# An antibody Fv against RlpA

The binder covers a patch of RlpA, a probable endolytic peptidoglycan transglycosylase from Sphingobacteriaceae. At one side, a short helix presents arginine, lysine and phenylalanine just beyond a histidine. Neighbouring strands and loops offer exposed backbone, another arginine and several hydrophobic side chains.

Target sequence: MKYFLLLSFCLVFTQVKAQRSGPSNDPDNIEKTVLATYYHRKFEGRRTSSGVKYRAKQLTAAHRTLPMGTLITVTNPDNGKSVIVKVNDRGPFSKKLAIDLSESAAKQIGIYHKGIASVNLNYTLE

Starting Fv: VH: EVQLVESGGGLVQPGGSLRLSCAASGFTFSYGLIHWVRQAPGKGLEWVAGILTDKGNTYYADSVKGRFTISADTSKNTAYLQMNSLRAEDTAVYYCARELIFGRIYEFYWGQGTLVTVSS VL: DIQMTQSPSSLSASVGDRVTITCRASQDIKDDLAWYQQKPGKAPKLLISWADSLESGVPSRFSGSGSGTDFTLTISSLQPEDFATYYCQQYDDFTVTFGQGTKVEIK

In silico complex, binder last:
């Protein structure tokens, strides 16, 4: 790493305090593996918790606690496909599920025929 | 355990009114649908009404539209069916049911039913 | 409302028989179809969802097939506990409607 001389003796500051660079050290950048599902088509046009209508063709999601408008990168680890969804609704209210995707988001990452899948979420808190 | 318990059934005269209740436990009404489904003696299942419990949207079978009102009180975890202008053909066991549908998951939980008899 | 027409209304069969029940929807419901078994004095029991997906604990002699408007429930070898009334139900919209039922009786 350094080398210092410096310093280190001196010098100075490569303590156990981790060097902060890039997204890997950002405390607001979250990565999780969770169970996901998606909306049934009959919910088309139903008003979401944010007040806008659910549209199966838009890339959106329901989440219990993330702020409305949060962008989440959702990756299916089985095939490596990803989609970015915008949180516009609350739920799912099953304790095992973390996110409900729109139908188009589920199709784009290849989980539509499975119904429930393990996915990776990546997002930044504000 | 998910449980639905109907109450409020009984004997009523034609043209009368009755209010059914459906008390839920083991889940909250914050997501999904509650339905009323009836079964006349010796007859099949007939869907009557449904409600999206988080938004309050309601749906009715043509046979009861204008006479029955479905509602839910999420603070009491209870759904209701107000039945007005009752007719002999409304005589049935009334089931409360909870529908869950998301992804490729479908669940439909039934209560035990409550009997409504409309007779002079 | 989406109308569900079930056939036959009743049938007589013996233990070991293959039983087939049909259900037709008045419009395309994709695979948004469930099958229920009901015994006298009891609430219906969900057997199959998504036209062909067996519920947990349902014996493998039950199977479902179809999509669109035409659906079939099959019991490959009828058992004594299978004498009951069977219903199809659509859930493609919020007005979840049922077929008229098929009573399976012992011959």
């Amino acid at each position: 790493m350094k080398y210092f001389l410096l310093l280190s003796f001196c010098l100075v500051f490569t303590q156990v305090k981790a060097q902060r660079s890039g997204p890997s050290n950002d405390p607001d950048n979250i990565e999780k593996t969770v169970l996901a599902t998606y909306y049934h088509r009959k919910f088309e046009g139903r008003r979401t918790s944010s007040g806008v209508k659910y549209r199966a063709k838009q890339l959106t999601a329901a989440h219990r606690t993330l702020p409305m408008g949060t962008l989440i990168t959702v990756t299916n680890p089985d095939n490596g496909k990803s989609v970015i969804v915008k949180v516009n609704d609350r739920g799912p209210f099953s304790k095992k599920l973390a996110i409900d995707l729109s139908e188009s988001a589920a199709k784009q990452i290849g989980i539509y025929h499975k119904g429930i899948a393990s996915v990776n979420l990546n997002y930044t808190l504000e | 355990e998910v449980q639905l318990v109907e109450s409020g059934g009984g004997l009523v005269q034609p043209g009368g009114s009755l209010r059914l209740s459906c008390a839920a436990s083991g889940f909250t009404f914050s997501y999904g649908l509650i339905h009323w489904v009836r079964q006349a003696p010796g007859k099949g299942l007939e869907w009557v009404a449904g409600i999206l419990t988080d938004k309050g949207n309601t749906y009715y079978a043509d046979s009861v539209k204008g006479r029955f009102t479905i509602s839910a009180d999420t603070s009491k975890n209870t759904a209701y069916l107000q039945m007005n202008s009752l007719r002999a053909e409304d005589t049935a066991v009334y089931y409360c049911a909870r529908e869950l549908i998301f992804g490729r998951i479908y669940e439909f939980y039934w209560g035990q039913g409550t009997l409504v008899t409309v007779s002079s | 409302d989406i109308q569900m027409t079930q056939s036959p209304s009743s049938l007589s069969a013996s233990v070991g028989d293959r039983v087939t029940i049909t259900c037709r929807a008045s419009q395309d419901i994709k695979d948004d179809l469930a099958w229920y078994q009901q015994k006298p004095g009891k609430a219906p029991k969900l057997l199959i969802s998504w036209a062909d997906s067996l519920e947990s604990g349902v014996p493998s002699r039950f199977s479902g097939s179809g999509s669109g408007t035409d659906f079939t429930l099959t019991i490959s070898s009828l058992q004594p506990e299978d004498f009951a009334t069977y219903y199809c139900q659509q859930y493609d919209d919020f007005t979840v409607t049922f077929g008229q039922g098929t009573k399976v009786e012992i011959k």

Residues labelled VH or VL belong to the binder and are numbered sequentially along each chain, without an antibody numbering scheme. Every structure and effect described here is a prediction, with no binding measurement behind it. Each mutant is made from the incumbent, the best design so far, and compared with it.

## CDR-H3 along the target strand

With VH G103L, the modelled interface deteriorates sharply. In the incumbent, the backbone of VH Gly103 hydrogen-bonds to target Thr37 and pairs with the backbone of target Tyr38. The mutant has no reliable pose, so its contacts cannot be read. Such a close approach between main chains plausibly leaves too little room for leucine.

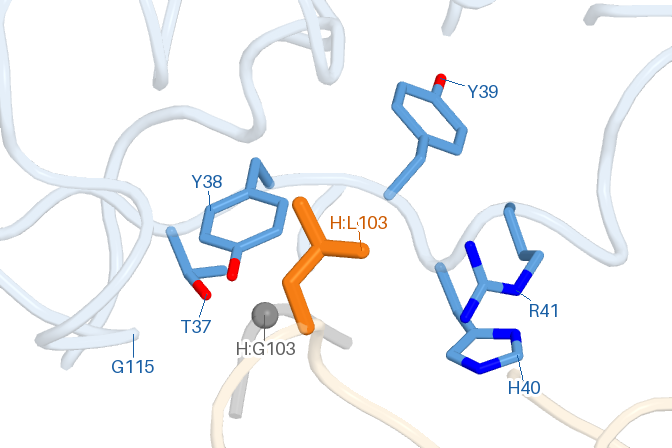
VH G103L is laid onto the incumbent's pose near target Thr37 and Tyr38, with the old residue gray, the new one orange and the target blue. Dashes in these pictures mark polar contacts in a single prediction; a bond that most other predictions lack is treated as absent in the text.

VH G103D also brings a large deterioration of the modelled interface. Aspartate is shorter than leucine and charged, yet no dependable pose emerges in place of glycine's bonding to target Thr37 and Tyr38. Since such different side chains fare alike, the likely problem is crowding or the loss of glycine's backbone freedom.

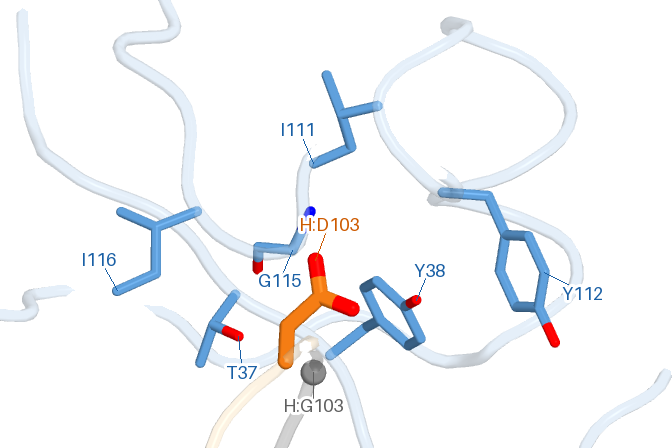
VH G103D is overlaid on the incumbent's pose beside target Thr37, Tyr38 and Gly115.

Next door, VH F102P makes the modelled interface deteriorate severely. VH Phe102 rests against target Thr37 and Leu97, whereas the proline mutant cannot be placed with confidence. Proline has less reach and restricts the backbone, so it may both give up packing and distort the loop leading into VH Gly103. The starting design remains the incumbent.

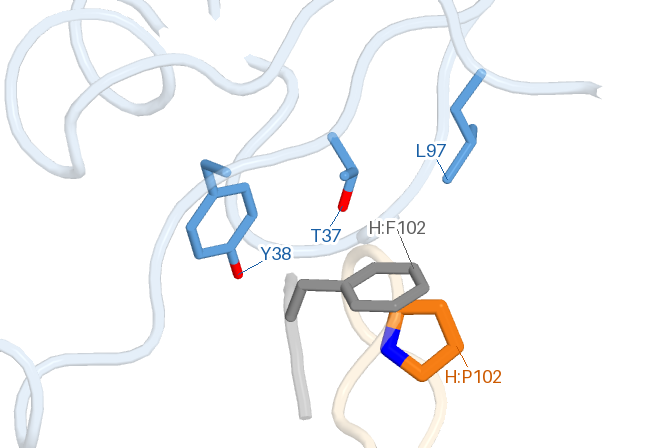
VH F102P is superposed on the incumbent's pose with target Thr37, Tyr38 and Leu97.

## CDR-L3 beside the helix

On introducing VL D92Y, the modelled interface improves. VL Asp92 forms a salt bridge with target Arg41, and tyrosine instead packs against that residue. An aromatic ring can suit arginine's flat guanidinium group and aliphatic stem, which may outweigh an exposed ion pair.

The surroundings shift too. VL Tyr91 and VL Asp93 lose their backbone hydrogen bonds to target Lys42, VH Ile105 takes over from VH Arg104 against target Gly115, and VH Arg104 comes near the like charge of target Arg41. The gain is therefore hard to assign to one contact. This mutant becomes the incumbent.

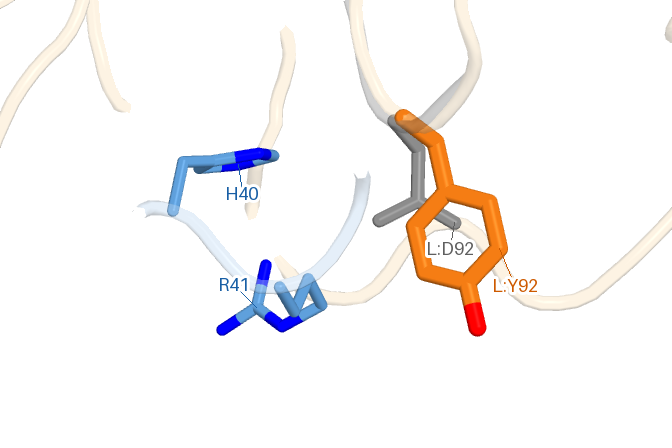
VL D92Y is shown with target His40 and Arg41.

VL Y92H leaves the modelled interface essentially unchanged. Histidine lies against target Arg41 as tyrosine does, suggesting that a flat ring matters more than its exact size or the tyrosine hydroxyl. The incumbent keeps tyrosine.

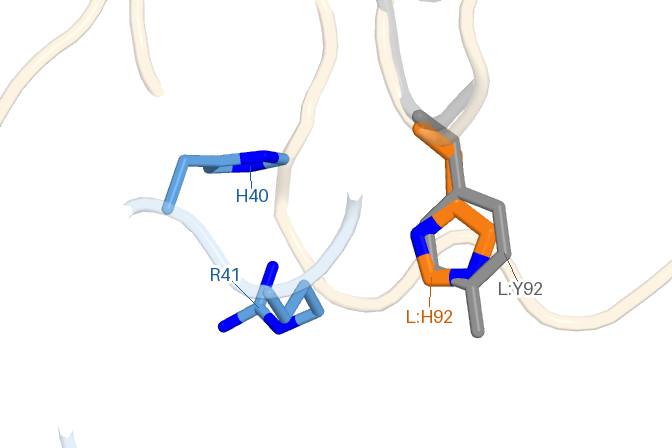
VL Y92H appears beside target His40 and Arg41.

## CDR-H2 and CDR-H3 at polar target groups

The modelled interface holds steady with VH N57S. Asparagine has no persistent contact with the target, while serine hydrogen-bonds to target Arg46. A bond to an exposed arginine may do little more than replace one to water. The mutation is not carried forward.

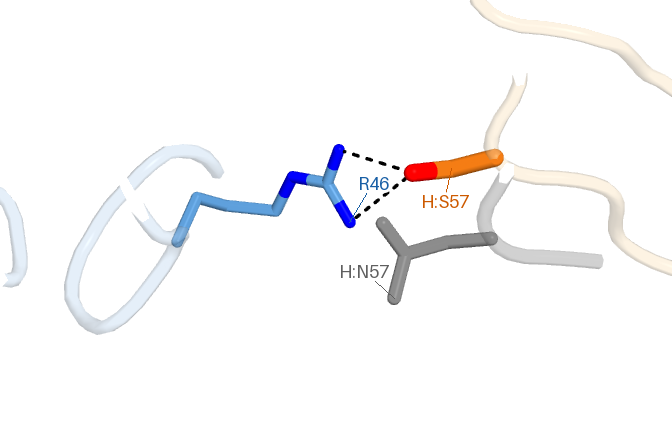
VH N57S is drawn with target Arg46.

With VH G103S, the modelled interface deteriorates, though less than with leucine or aspartate. Serine still hydrogen-bonds to target Thr37 and pairs with the backbone of target Tyr38. It also presses against target Tyr38 and Gly115 and hydrogen-bonds to the latter's backbone. Elsewhere, VH Thr28 reaches target Phe93, and VH Ile105 loses touch with target Gly115.

The added contacts do not translate into a better design. All the substitutions here fit the inference that this spot is tight or needs a backbone shape that glycine adopts most easily. Glycine stays.

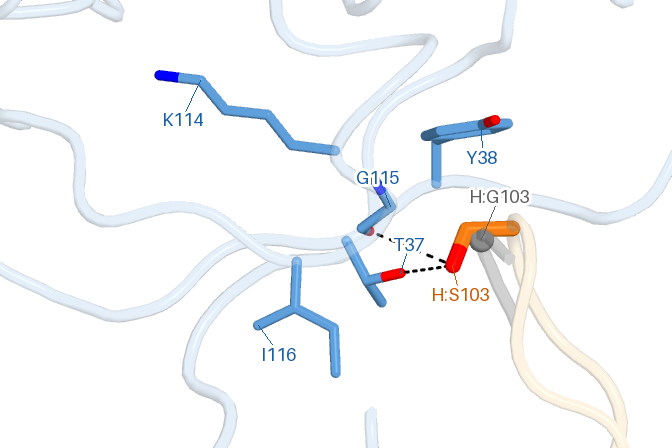
VH G103S is shown among target Thr37, Tyr38, Gly115 and Ile116.

## The light chain around target His40 to Lys42

VL D93S makes no appreciable difference to the modelled interface. In the incumbent, VL Asp93 only grazes target Lys42, and serine does the same. The negative charge apparently contributes little, even with a lysine nearby, and the incumbent stands.

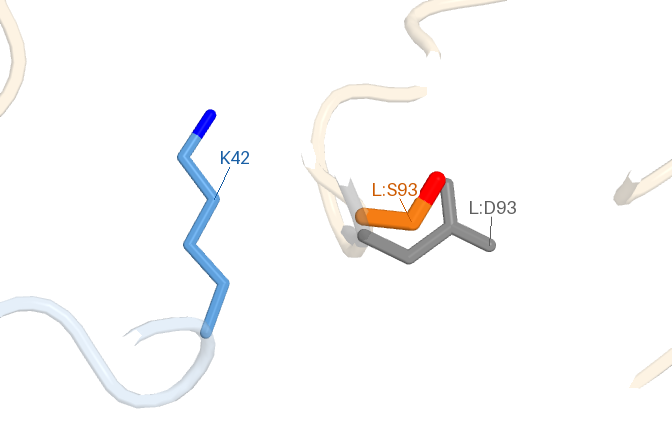
VL D93S appears next to target Lys42.

Under VL D32T, the modelled interface deteriorates drastically. VL Asp32, in CDR-L1, hydrogen-bonds to target His40 and forms a salt bridge with target Arg41. The threonine mutant yields no trustworthy pose. A neutral, branched side chain probably cannot replace a carboxylate that serves both neighbours, so aspartate is retained. The contrast with VL Asp93 suggests that an acid's value depends on its placement.

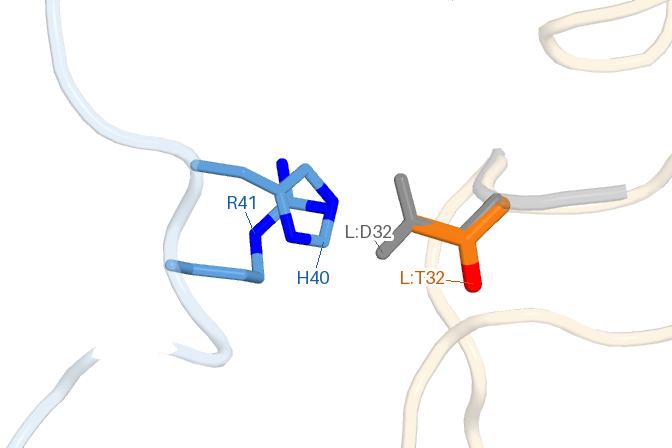
VL D32T is laid onto the incumbent's pose by target His40 and Arg41.

## The heavy chain across the helix, strands and loops

VH L33I improves the modelled interface. Leucine at this CDR-H1 position makes no lasting target contact, and isoleucine merely brushes target Lys42 and Phe43. Further along the loop, VH Thr28 gains packing against target Phe93 and a hydrogen bond to its backbone, while VH Tyr31 picks up target Ser94.

With so little direct contact, the benefit may be indirect: isoleucine branches nearer the backbone and could reposition CDR-H1. The mutation joins VL D92Y in the new incumbent.

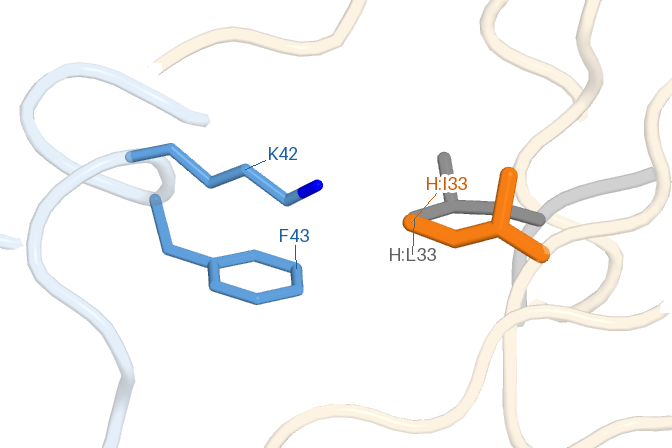
VH L33I is drawn with target Lys42 and Phe43.

After VH K55R, the modelled interface is about the same. In the incumbent, VH Lys55 lies against target Thr48 and forms a salt bridge with target Asp89. Arginine preserves the salt bridge and exchanges the packing for a hydrogen bond to the backbone of target Arg47, while VH Ile101 gains contact with target Phe43. Either long, positive side chain seems adequate, and lysine stays.

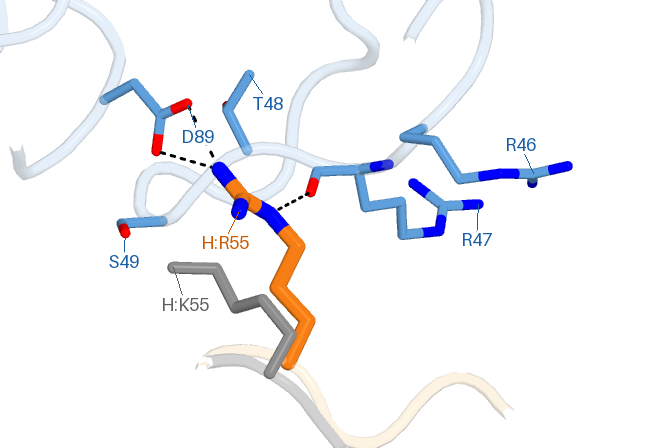
VH K55R is shown with target Arg47, Thr48 and Asp89.

VH I33W causes the modelled interface to deteriorate greatly. Isoleucine's light touch on target Lys42 and Phe43 gives way to a complex with no reliable pose. A position that scarcely reaches the target need not have spare room, and the bulky indole may disturb the neighbouring binder loops or collide with the helix. Isoleucine is kept.

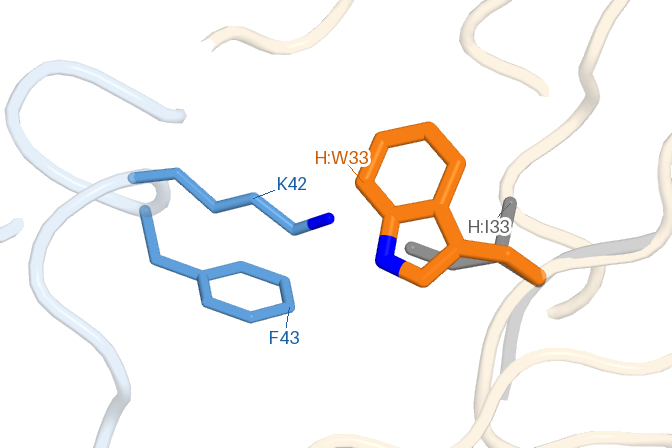
VH I33W is overlaid on the incumbent's pose near target Lys42 and Phe43.

The modelled interface improves with VH F102L. VH Phe102 now contacts target Thr37, Leu97 and Ile116, and leucine packs against the same residues, while VH Ile101 loses contact with target Lys42. These contacts do not explain the gain. Leucine may fit this largely aliphatic patch more comfortably than a rigid ring, without restricting the backbone as proline does. This mutant becomes the incumbent.

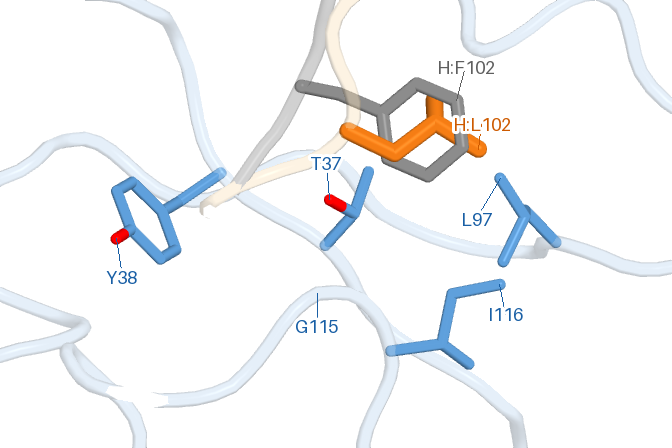
VH F102L appears among target Thr37, Leu97 and Ile116.

With VH Y59M, the modelled interface deteriorates steeply. In the incumbent, VH Tyr59 of CDR-H2 both packs against target Arg46 and hydrogen-bonds to it. No credible pose is found with methionine, which has neither ring nor hydroxyl. Either loss could matter, and this mutant cannot separate them. Tyrosine stays.

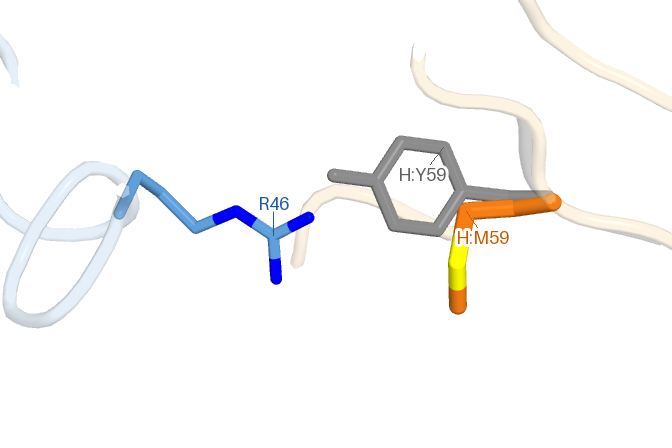
VH Y59M is superposed on the incumbent's pose beside target Arg46.

## The whole interface

The best design overall carries VH L33I/F102L and VL D92Y. Its modelled interface is greatly improved over the start, and its pose is predicted with confidence.

Final Fv: VH: EVQLVESGGGLVQPGGSLRLSCAASGFTFSYGIIHWVRQAPGKGLEWVAGILTDKGNTYYADSVKGRFTISADTSKNTAYLQMNSLRAEDTAVYYCARELILGRIYEFYWGQGTLVTVSS VL: DIQMTQSPSSLSASVGDRVTITCRASQDIKDDLAWYQQKPGKAPKLLISWADSLESGVPSRFSGSGSGTDFTLTISSLQPEDFATYYCQQYYDFTVTFGQGTKVEIK

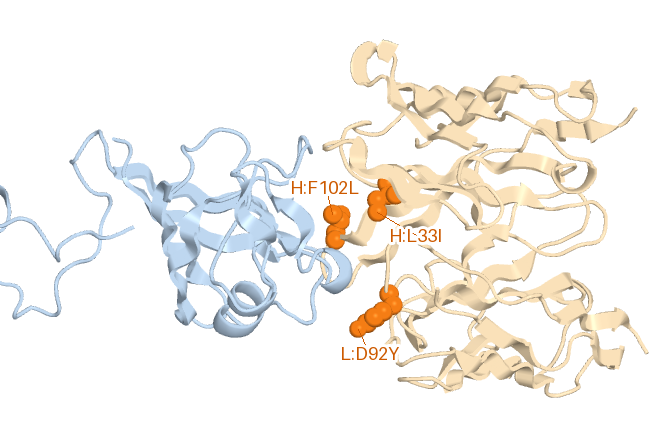
The final complex has the target in pale blue, the binder in pale orange and the side chains that differ from the start as orange spheres.

Along target Thr37 and Tyr38, the predictions favor close backbone pairing through glycine at VH 103. Beside it, they favor leucine at VH 102 against target Thr37, Leu97 and Ile116, with phenylalanine serving less well.

At target His40 and Arg41, they favor a carboxylate at VL 32 together with a ring, tyrosine or histidine, at VL 92. Target Arg46 is also partnered by a ring, that of VH Tyr59, which adds a hydroxyl. Isoleucine is preferred at VH 33, possibly because it helps CDR-H1 meet target Phe93 and Ser94.

Lysine and arginine serve equally at VH 55 opposite target Asp89, and the substitutions at VH 57 and VL 93 matter little. The salt bridge from VH Glu99 to target Lys42 and the packing of VL Trp50 and VL Phe94 on target His40 and Phe43, respectively, appear in both the starting and final models but are untested.

The predictions argue against adding a side chain at VH 103, placing proline at VH 102 or tryptophan at VH 33, and giving up VL Asp32 or VH Tyr59. On this positively charged surface, they favor well-placed acids and rings, and an extra hydrogen bond alone does not ensure improvement.